Interviewer: The target is the probable dual-specificity RNA methyltransferase RlmN from Myxococcota: MGETWQIRRPRRGVPRSTTPNLRGMTRAELGDWLTREFGAPRFRADQVFAWLHARRVDEFEAMTNLPKAERAALGERASVERLGVDTVQRAADGTRKLRLRTADGEAIESVLIPNDERGFTQCISSQVGCALDCRFCATASLGFTRNLDTWEIVDQVARARELLTADARSEGARWIPRVTNVVYMGMGEPLHNFNQVRRSIDILTDDAGDAIAGRRITVSTSGLVPAIERFAREGLGLEVGLAVSLNATTDAVRDQVMPINRRWNISTLLAAVREVPTSRRRRVTFEYVLLSDVNDTDADARRLVALLREFRCHVNVIPFNPHPHAPFRRPSDRRVGAFVEVLRGAGVQCWLRTPRGDDIQAACGQLAADA

The starting minibinder is: MLTRKELFELFRKEIKEEYGDNVSDIDFLMISMEIIDEWFKNGSVSKEEYKDVFLYLVSLLEK

A model of the two together, with the target as the first chain:
């Protein structure tokens, strides 16, 4: 690695080469921007926000409760560009995988998983690639390109709603299934992109737009402790759920499968999670990917019980979903059952997550944005 | 063109102006990742420059 980067010194006041995309502004930010740029009254933000996030129009000219001159002026100073939709795959179990295209040509994936409420849980991406080196995850093999902008995060949900509407209409359905839950478990470490993820939550939960209840949103992390501490200080655990990718019960194993553990080991991670304020009815989620002959023994399950005793939590047990980018294997059904029985026998609230969308590479840990 | 030292001096300047002088090494790295992200979005750095710097900051933070 060289000692010098080929970076020109950034200049303050350099004209922006890009216009702001208004889909990435919270309603408050939109109001401030409209006032600053146009002298617009505060209620203008409510109008524009509803067009973008409730009606999901593709262009300013469709915002017909705004004067024509204002629509034109908005088009000169801002963008409402959308993610491209490259492909949609549908698994036998009803899971959909969307490959989406950014304006600068990058690919990301999002997954719609049917849930028990006659709707969908949507898994959304926060980065193009991932900067972490989790050894069981297909996204790690892509490397990292960049963080997603807020509009690129929120538009995944809008594109999903449009897909579900189109599918329901083509099938003659009596109603349109909804995106009821959002999980930041797609490509990337969400807390590497903290500010854009935070802003996307504000947009997705706004009653004037998608109006997804915060209790139905979960942010995942592999254990970026300083960002968990910020999550705690900002009170974000009172607004949305936190899921922690634990995946091992000893540091020796966690170092091997999740190299971030070398910087913040299990005890340090759990100390940070302990400090996250949550509502009385909310449990922290711990994610545990079972890897055959790595982390799946009864001794591992007993250590997991001991580690999690202090927490009001759920454990999601996820048998490994094979993909070409990692050498791990799924444990046998018997081994999985034994692991789960140790947890449940000790009173741990535990869910066994069956694979969804495996036939289209949409199961947990399989997203690679393959052409 | 900037050396690593010169780049980190720019980060220190930006961080000092907004956060003052008492920023831990970990917080410095975390905020620097936000700064390089902003520089990419406003066109001040190329995608390749941004990627190299972001990954270097992550390596310092997570090693």
């Amino acid at each position: 690695m060289g000692e010098t980067w080929q970076i020109r010194r950034p200049r303050r006041g350099v004209p922006r080469s890009t216009t702001p995309n208004l889909r990435g502004m919270t309603r408050a930010e939109l109001g401030d921007w409209l006032t600053r740029e146009f002298g617009a009254p505060r209620f203008r933000a409510d109008q524009v926000f509803a067009w973008l996030h409730a009606r999901r129009v593709d262009e300013f000219e469709a915002m017909t409760n705004l004067p024509k001159a204002e629509r034109a002026a908005l088009g000169e100073r801002a963008s409402v560009e959308r993610l491209g939709v490259d492909t949609v795959q549908r698994a036998a179990d009803g899971t959909r995988k969307l490959r989406l295209r950014t304006a600068d040509g990058e690919a990301i994936e999002s997954v719609l998983i049917p849930n028990d409420e006659r709707g969908f849980t949507q898994c959304i991406s926060s980065q193009v690639g991932c900067a972490l080196d989790c050894r069981f995850c297909a996204t790690a093999s892509l490397g990292f390109t960049r963080n997603l902008d807020t509009w690129e995060i929120v538009d995944q949900v809008a594109r999903a709603r449009e897909l579900l509407t189109a599918d329901a209409r083509s099938e003659g359905a009596r109603w349109i299934p909804r995106v009821t839950n959002v999980v930041y478990m797609g490509m990337g470490e969400p807390l590497h992109n903290f500010n854009q993820v935070r802003r996307s939550i504000d947009i997705l939960t706004d009653d004037a737009g998608d109006a997804i209840a915060g209790r139905r949103i979960t942010v995942s992390t592999s254990g970026l402790v300083p960002a968990i501490e910020r999550f705690a200080r900002e009170g974000l655990g009172l607004e949305v759920g936190l899921a922690v990718s634990l995946n091992a019960t000893t540091d020796a194993v966690r170092d091997q499968v999740m190299p971030i553990n070398r910087r913040w080991n299990i005890s340090t991670l759990l100390a940070a999670v302990r400090e996250v304020p949550t509502s009385r009815r909310r449990r922290v989620t711990f994610e545990y990917v079972l890897l055959s002959d790595v982390n799946d023994t009864d001794a591992d399950a007993r250590r997991l019980v001991a580690l999690l005793r202090e927490f009001r939590c759920h454990v999601n047990v996820i048998p490994f979903n094979p993909h070409p980018h990692a050498p791990f294997r799924r444990p046998s059904d018997r081994r999985v059952g034994a692991f789960v029985e140790v947890l449940r026998g000790a009173g741990v609230q535990c869910w066994l997550r069956t694979p969804r969308g495996d036939d289209i590479q949409a199961a947990c840990g399989q997203l690679a944005a393959d052409a | 063109m900037l050396t690593r030292k010169e780049l980190f001096e720019l980060f220190r300047k930006e961080i000092k102006e907004e956060y003052g002088d008492n920023v831990s090494d970990i917080d410095f790295l975390m905020i620097s990742m936000e700064i390089i992200d902003e520089w990419f979005k406003n066109g001040s750095v190329s995608k390749e420059e941004y990627k190299d710097v972001f990954l270097y900051l992550v390596s310092l933070l997570e090693k």

Designer: Every structure and binding outcome here is a prediction, with no measurement behind it.

Interviewer: Would I26->M in the binder's second helix, with L55->T in its third, hurt its grip?

Designer: No, predicted binding holds steady, so the starting design remains the reference. M26 keeps touching target P226 and also reaches R263. The smaller T55 loses target A131 and only grazes F144, so gain and loss may cancel.

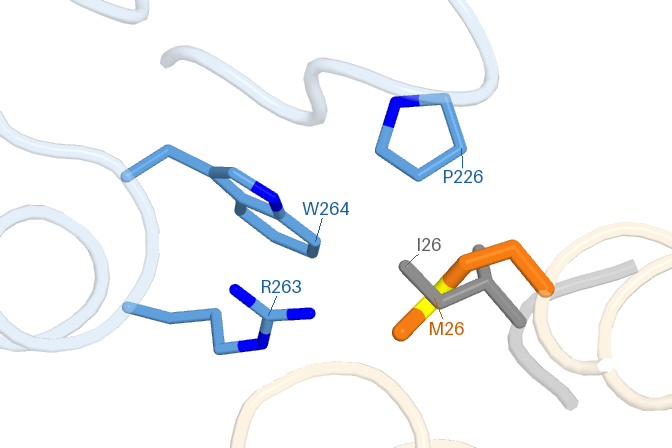
I26->M beside target P226, R263 and W264, with the old side chain gray, the new orange and target residues blue. In every panel, a dashed line is a polar contact in that particular model; a bond that most other predictions lack is treated as absent in the text.

Interviewer: Is M30->F, in helix two, better, worse or a tie?

Designer: Worse, by prediction. Methionine lies against target P226 and A227; phenylalanine trades P226 for F194 and R230. Binder E34 loses its salt bridge to target R230, though others form. The rigid ring probably shifts the helix's seating.

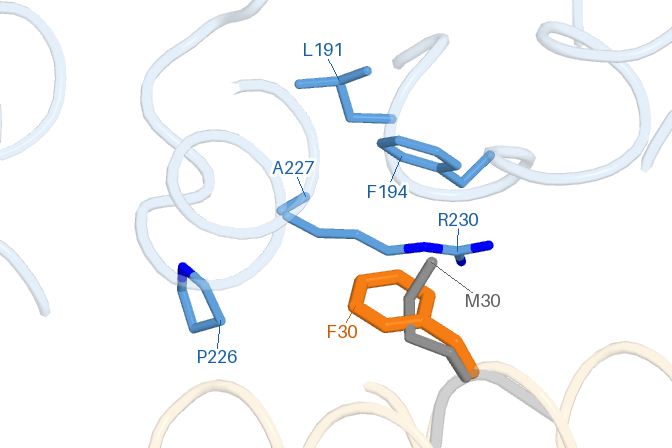
M30->F with target L191, F194, P226, A227 and R230, the old binder overlaid on the new pose.

Interviewer: Would F54->L and Y56->M, in helix three, disrupt binding?

Designer: Yes, severely: the prediction yields no reliable placement. In the reference, F54 rests on target F144 and N147, and Y56 on target M1 and W5. Losing either ring could be responsible.

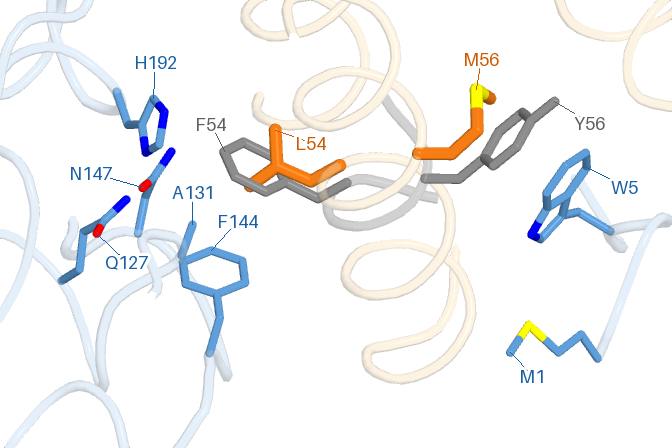
F54->L and Y56->M with target residues including M1, W5, F144 and N147.

Interviewer: Does E62->L, near the binder's C-terminus, favour or disfavour the complex?

Designer: It is predicted to favour it, and this mutant becomes the reference. Leucine gives up glutamate's hydrogen bond to target H192 and its contact with I260, but stays against W264. A nonpolar side chain probably suits that aromatic neighbour better than a charge, which is costly to shield from water.

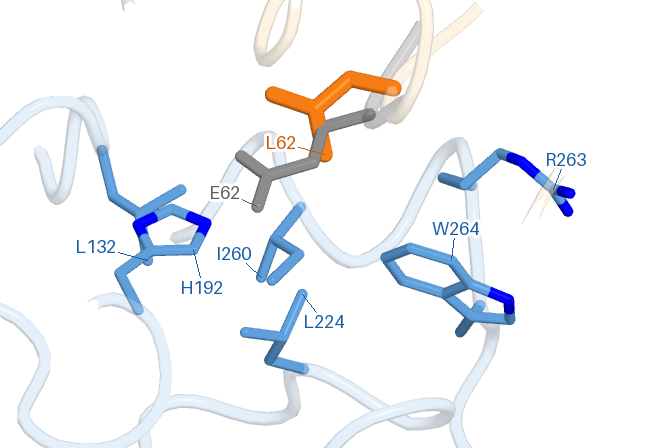
E62->L with target residues including H192, I260 and W264.

Interviewer: Would I26->T with F54->Y weaken the hold?

Designer: No, modelled binding is about level, and the reference stays. T26 keeps target P226 and adds a hydrogen bond to R263, while Y54 keeps target F144 but loses N147.

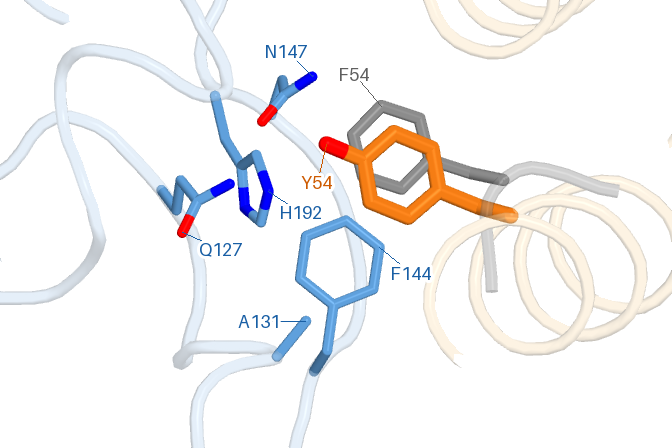
F54->Y with target Q127, A131, F144, N147 and H192.

Interviewer: How would you tag E49->Q with F54->Y, both in helix three?

Designer: A predicted tie, so neither is kept. Q49 stays against target I7 and adds a hydrogen bond to Q6's backbone. Y54 gains hydrogen bonds to target N147 and H192's backbone, but binder Y50 loses its own to that asparagine's backbone.

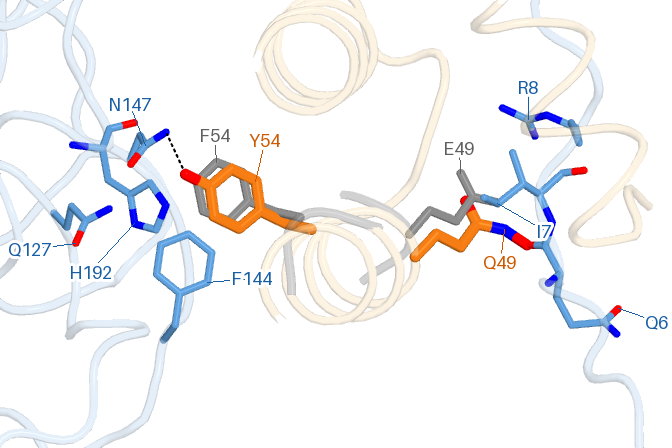
E49->Q and F54->Y with target residues including Q6, I7, N147 and H192.

Interviewer: Would combining I26->T, L29->N and F54->Y disturb binding?

Designer: Yes, predicted binding is far worse, with no dependable pose. The same mutant without L29->N ties, which points to that edit. Binder L29 has no stable target contact, so it may support the fold from helix two, a job polar asparagine does poorly.

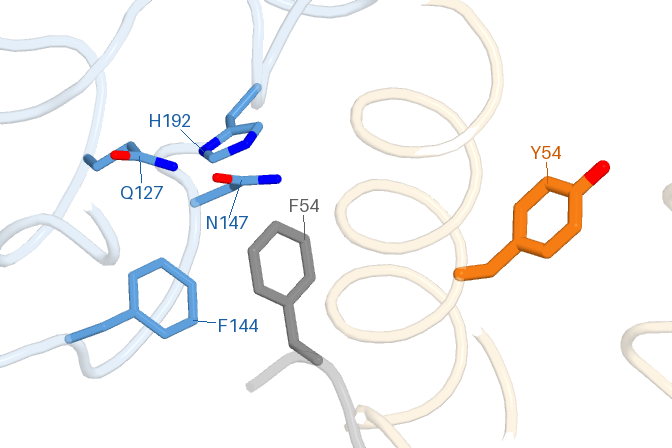
F54->Y with target Q127, F144, N147 and H192, the mutant overlaid on the earlier pose.

Interviewer: Is the complex favoured or disfavoured by K41->R, in helix two, with F54->Y?

Designer: Favoured in the prediction, and both edits enter the reference. R41 retains lysine's salt bridge to target D149 and adds a backbone hydrogen bond to T18. Y54 stays on target F144 and hydrogen-bonds to N147. Neither edit can take the credit alone.

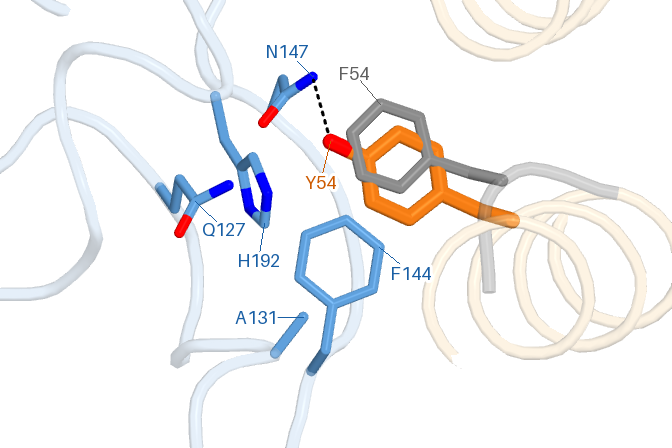
F54->Y among target Q127, A131, F144, N147 and H192.

Interviewer: Would D52->N, V53->I and L61->R, all in helix three, hurt the grip?

Designer: Yes, expected binding falls sharply, and no trustworthy pose emerges. In the reference, D52 brushes target W5 and V53 sits against it. L61 lies on target W264, its backbone bonded to R263. Arginine might be repelled there, or isoleucine crowded, but the edits aren't separated.

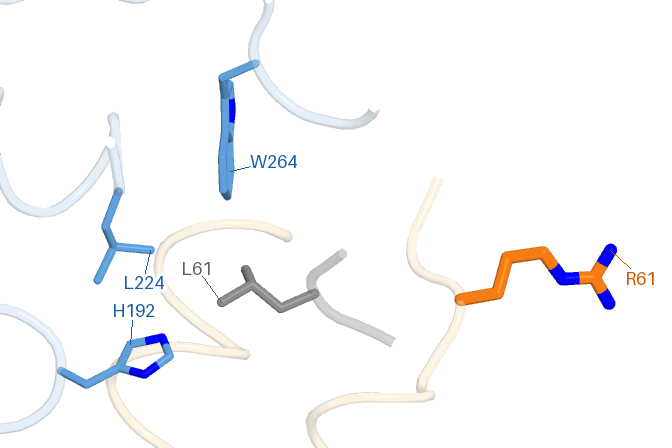
L61->R with target H192, L224 and W264, the mutant overlaid on the earlier pose.

Interviewer: Better, worse or tie for Y54->W with L62->F?

Designer: A computed tie, leaving the reference unchanged. W54 keeps target F144 and exchanges the N147 hydrogen bond for contact with A131 and H192. F62 reaches target L132 and I260 besides W264. The broader contact brings no evident net gain.

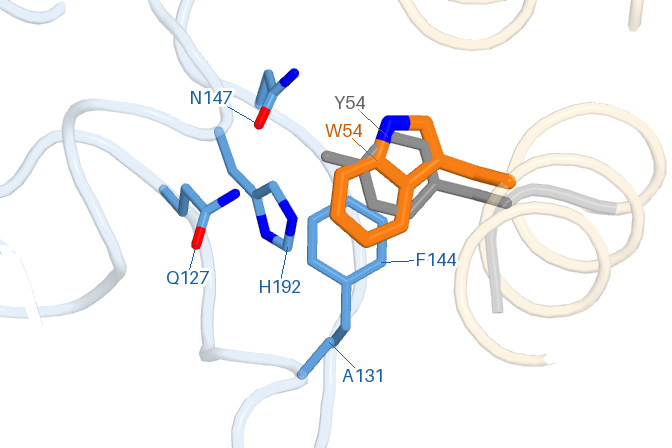
Y54->W with target Q127, A131, F144, N147 and H192.

Interviewer: Would E49->Q alone disrupt binding?

Designer: No, predicted binding looks undisturbed, and E49 stays. Glutamine still touches target Q6 and I7, losing only the hydrogen bond to I7's backbone. The negative charge seems dispensable.

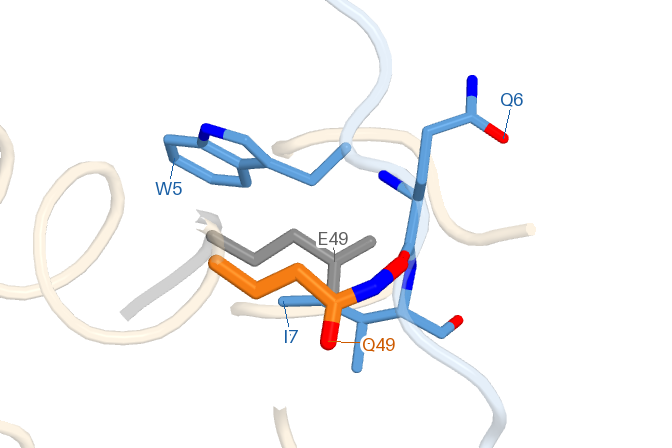
E49->Q with target W5, Q6 and I7.

Interviewer: Does K51->E, in helix three, favour or disfavour the complex?

Designer: It is predicted to disfavour it. Lysine lies along target F144 and hydrogen-bonds to its backbone; glutamate touches T145 instead. Binder K47 also loses its salt bridge to target D104, and binder Y50 its bond to target N147. Lysine's reach and hydrogen-bond donor may help seat this stretch.

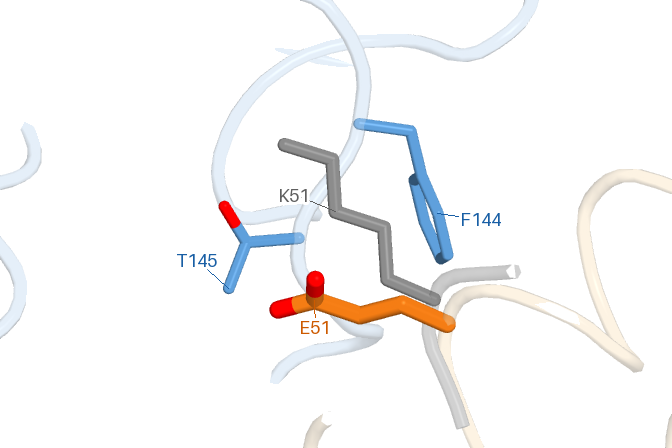
K51->E with target F144 and T145.

Interviewer: Would W39->Y, in helix two, with Y54->F loosen the hold?

Designer: No, modelled binding holds, and the reference stands. Y39 keeps target P10 and adds R12, while F54 keeps target F144 without the N147 hydrogen bond. That suggests the hydroxyl at binder position 54 isn't essential.

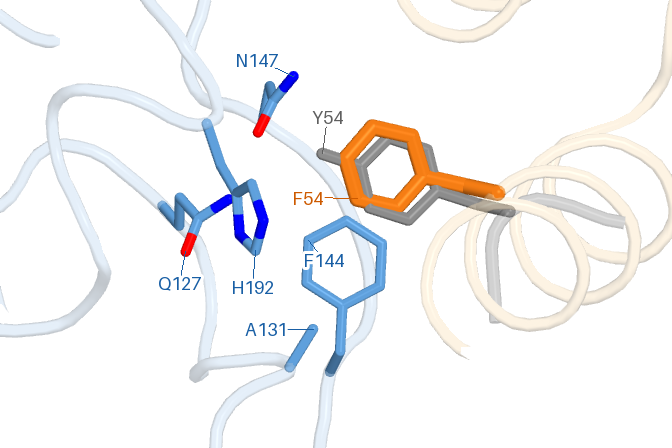
Y54->F with target Q127, A131, F144, N147 and H192.

Interviewer: How would you tag Y19->K, I26->T and S59->K, one in each helix?

Designer: Better, by prediction, and all are kept. T26 preserves isoleucine's contact with target P226 and hydrogen-bonds to R263, but it does that in an earlier tie too. Binder positions 19 and 59 make no lasting target contact before or after, so the contacts don't settle the cause.

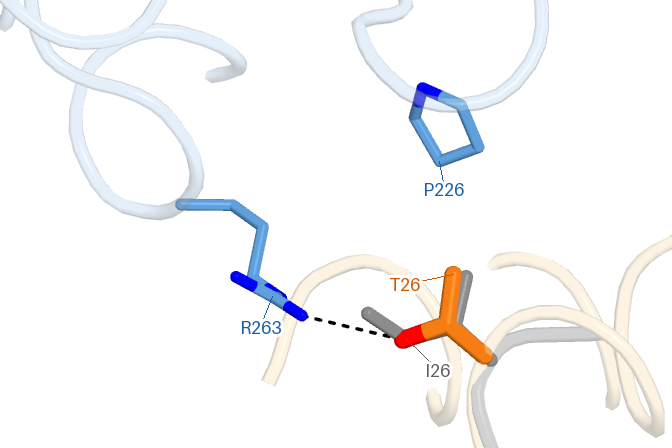
I26->T with target P226 and R263.

Interviewer: Which design is best overall?

Designer: That one, with a confidently modelled interface and a predicted outcome far better than the start. It carries Y19->K, I26->T, K41->R, F54->Y, S59->K and E62->L: MLTRKELFELFRKEIKEEKGDNVSDTDFLMISMEIIDEWFRNGSVSKEEYKDVYLYLVKLLLK

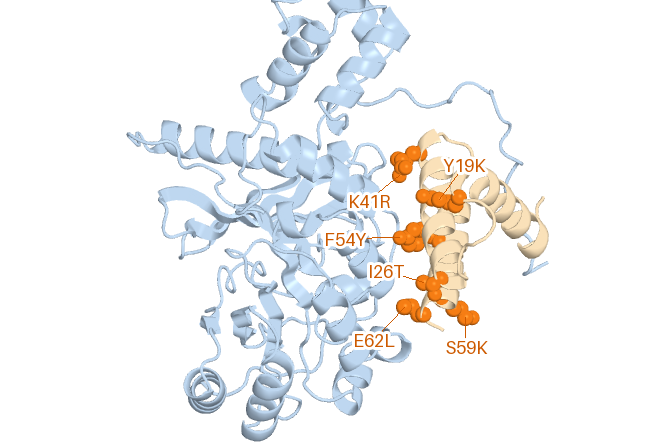
The final complex, target pale blue and binder pale orange, with side chains that differ from the start as orange spheres.

Interviewer: What does this target want from a binder?

Designer: The predictions favour a largely nonpolar face on helix three. Binder Y50 and an aromatic residue at 54 meet target F144, with lysine preferred over glutamate at binder position 51. Binder L61 and a hydrophobic residue at 62 cover target W264, while binder V53 and Y56 join helix one around target W5.

Polar contacts surround this face: binder K47 pairs with target D104 and E106, binder R41 with target D149, and binder E34 with target R230. Beside target P226, flexible methionine suits binder position 30, while 26 is more tolerant.

The predictions argue against phenylalanine at binder position 30, charge reversal at 51 and asparagine at 29, even though that position lies off the interface. They also disfavour removing the rings at 54 and 56 together, and combining D52->N, V53->I and L61->R.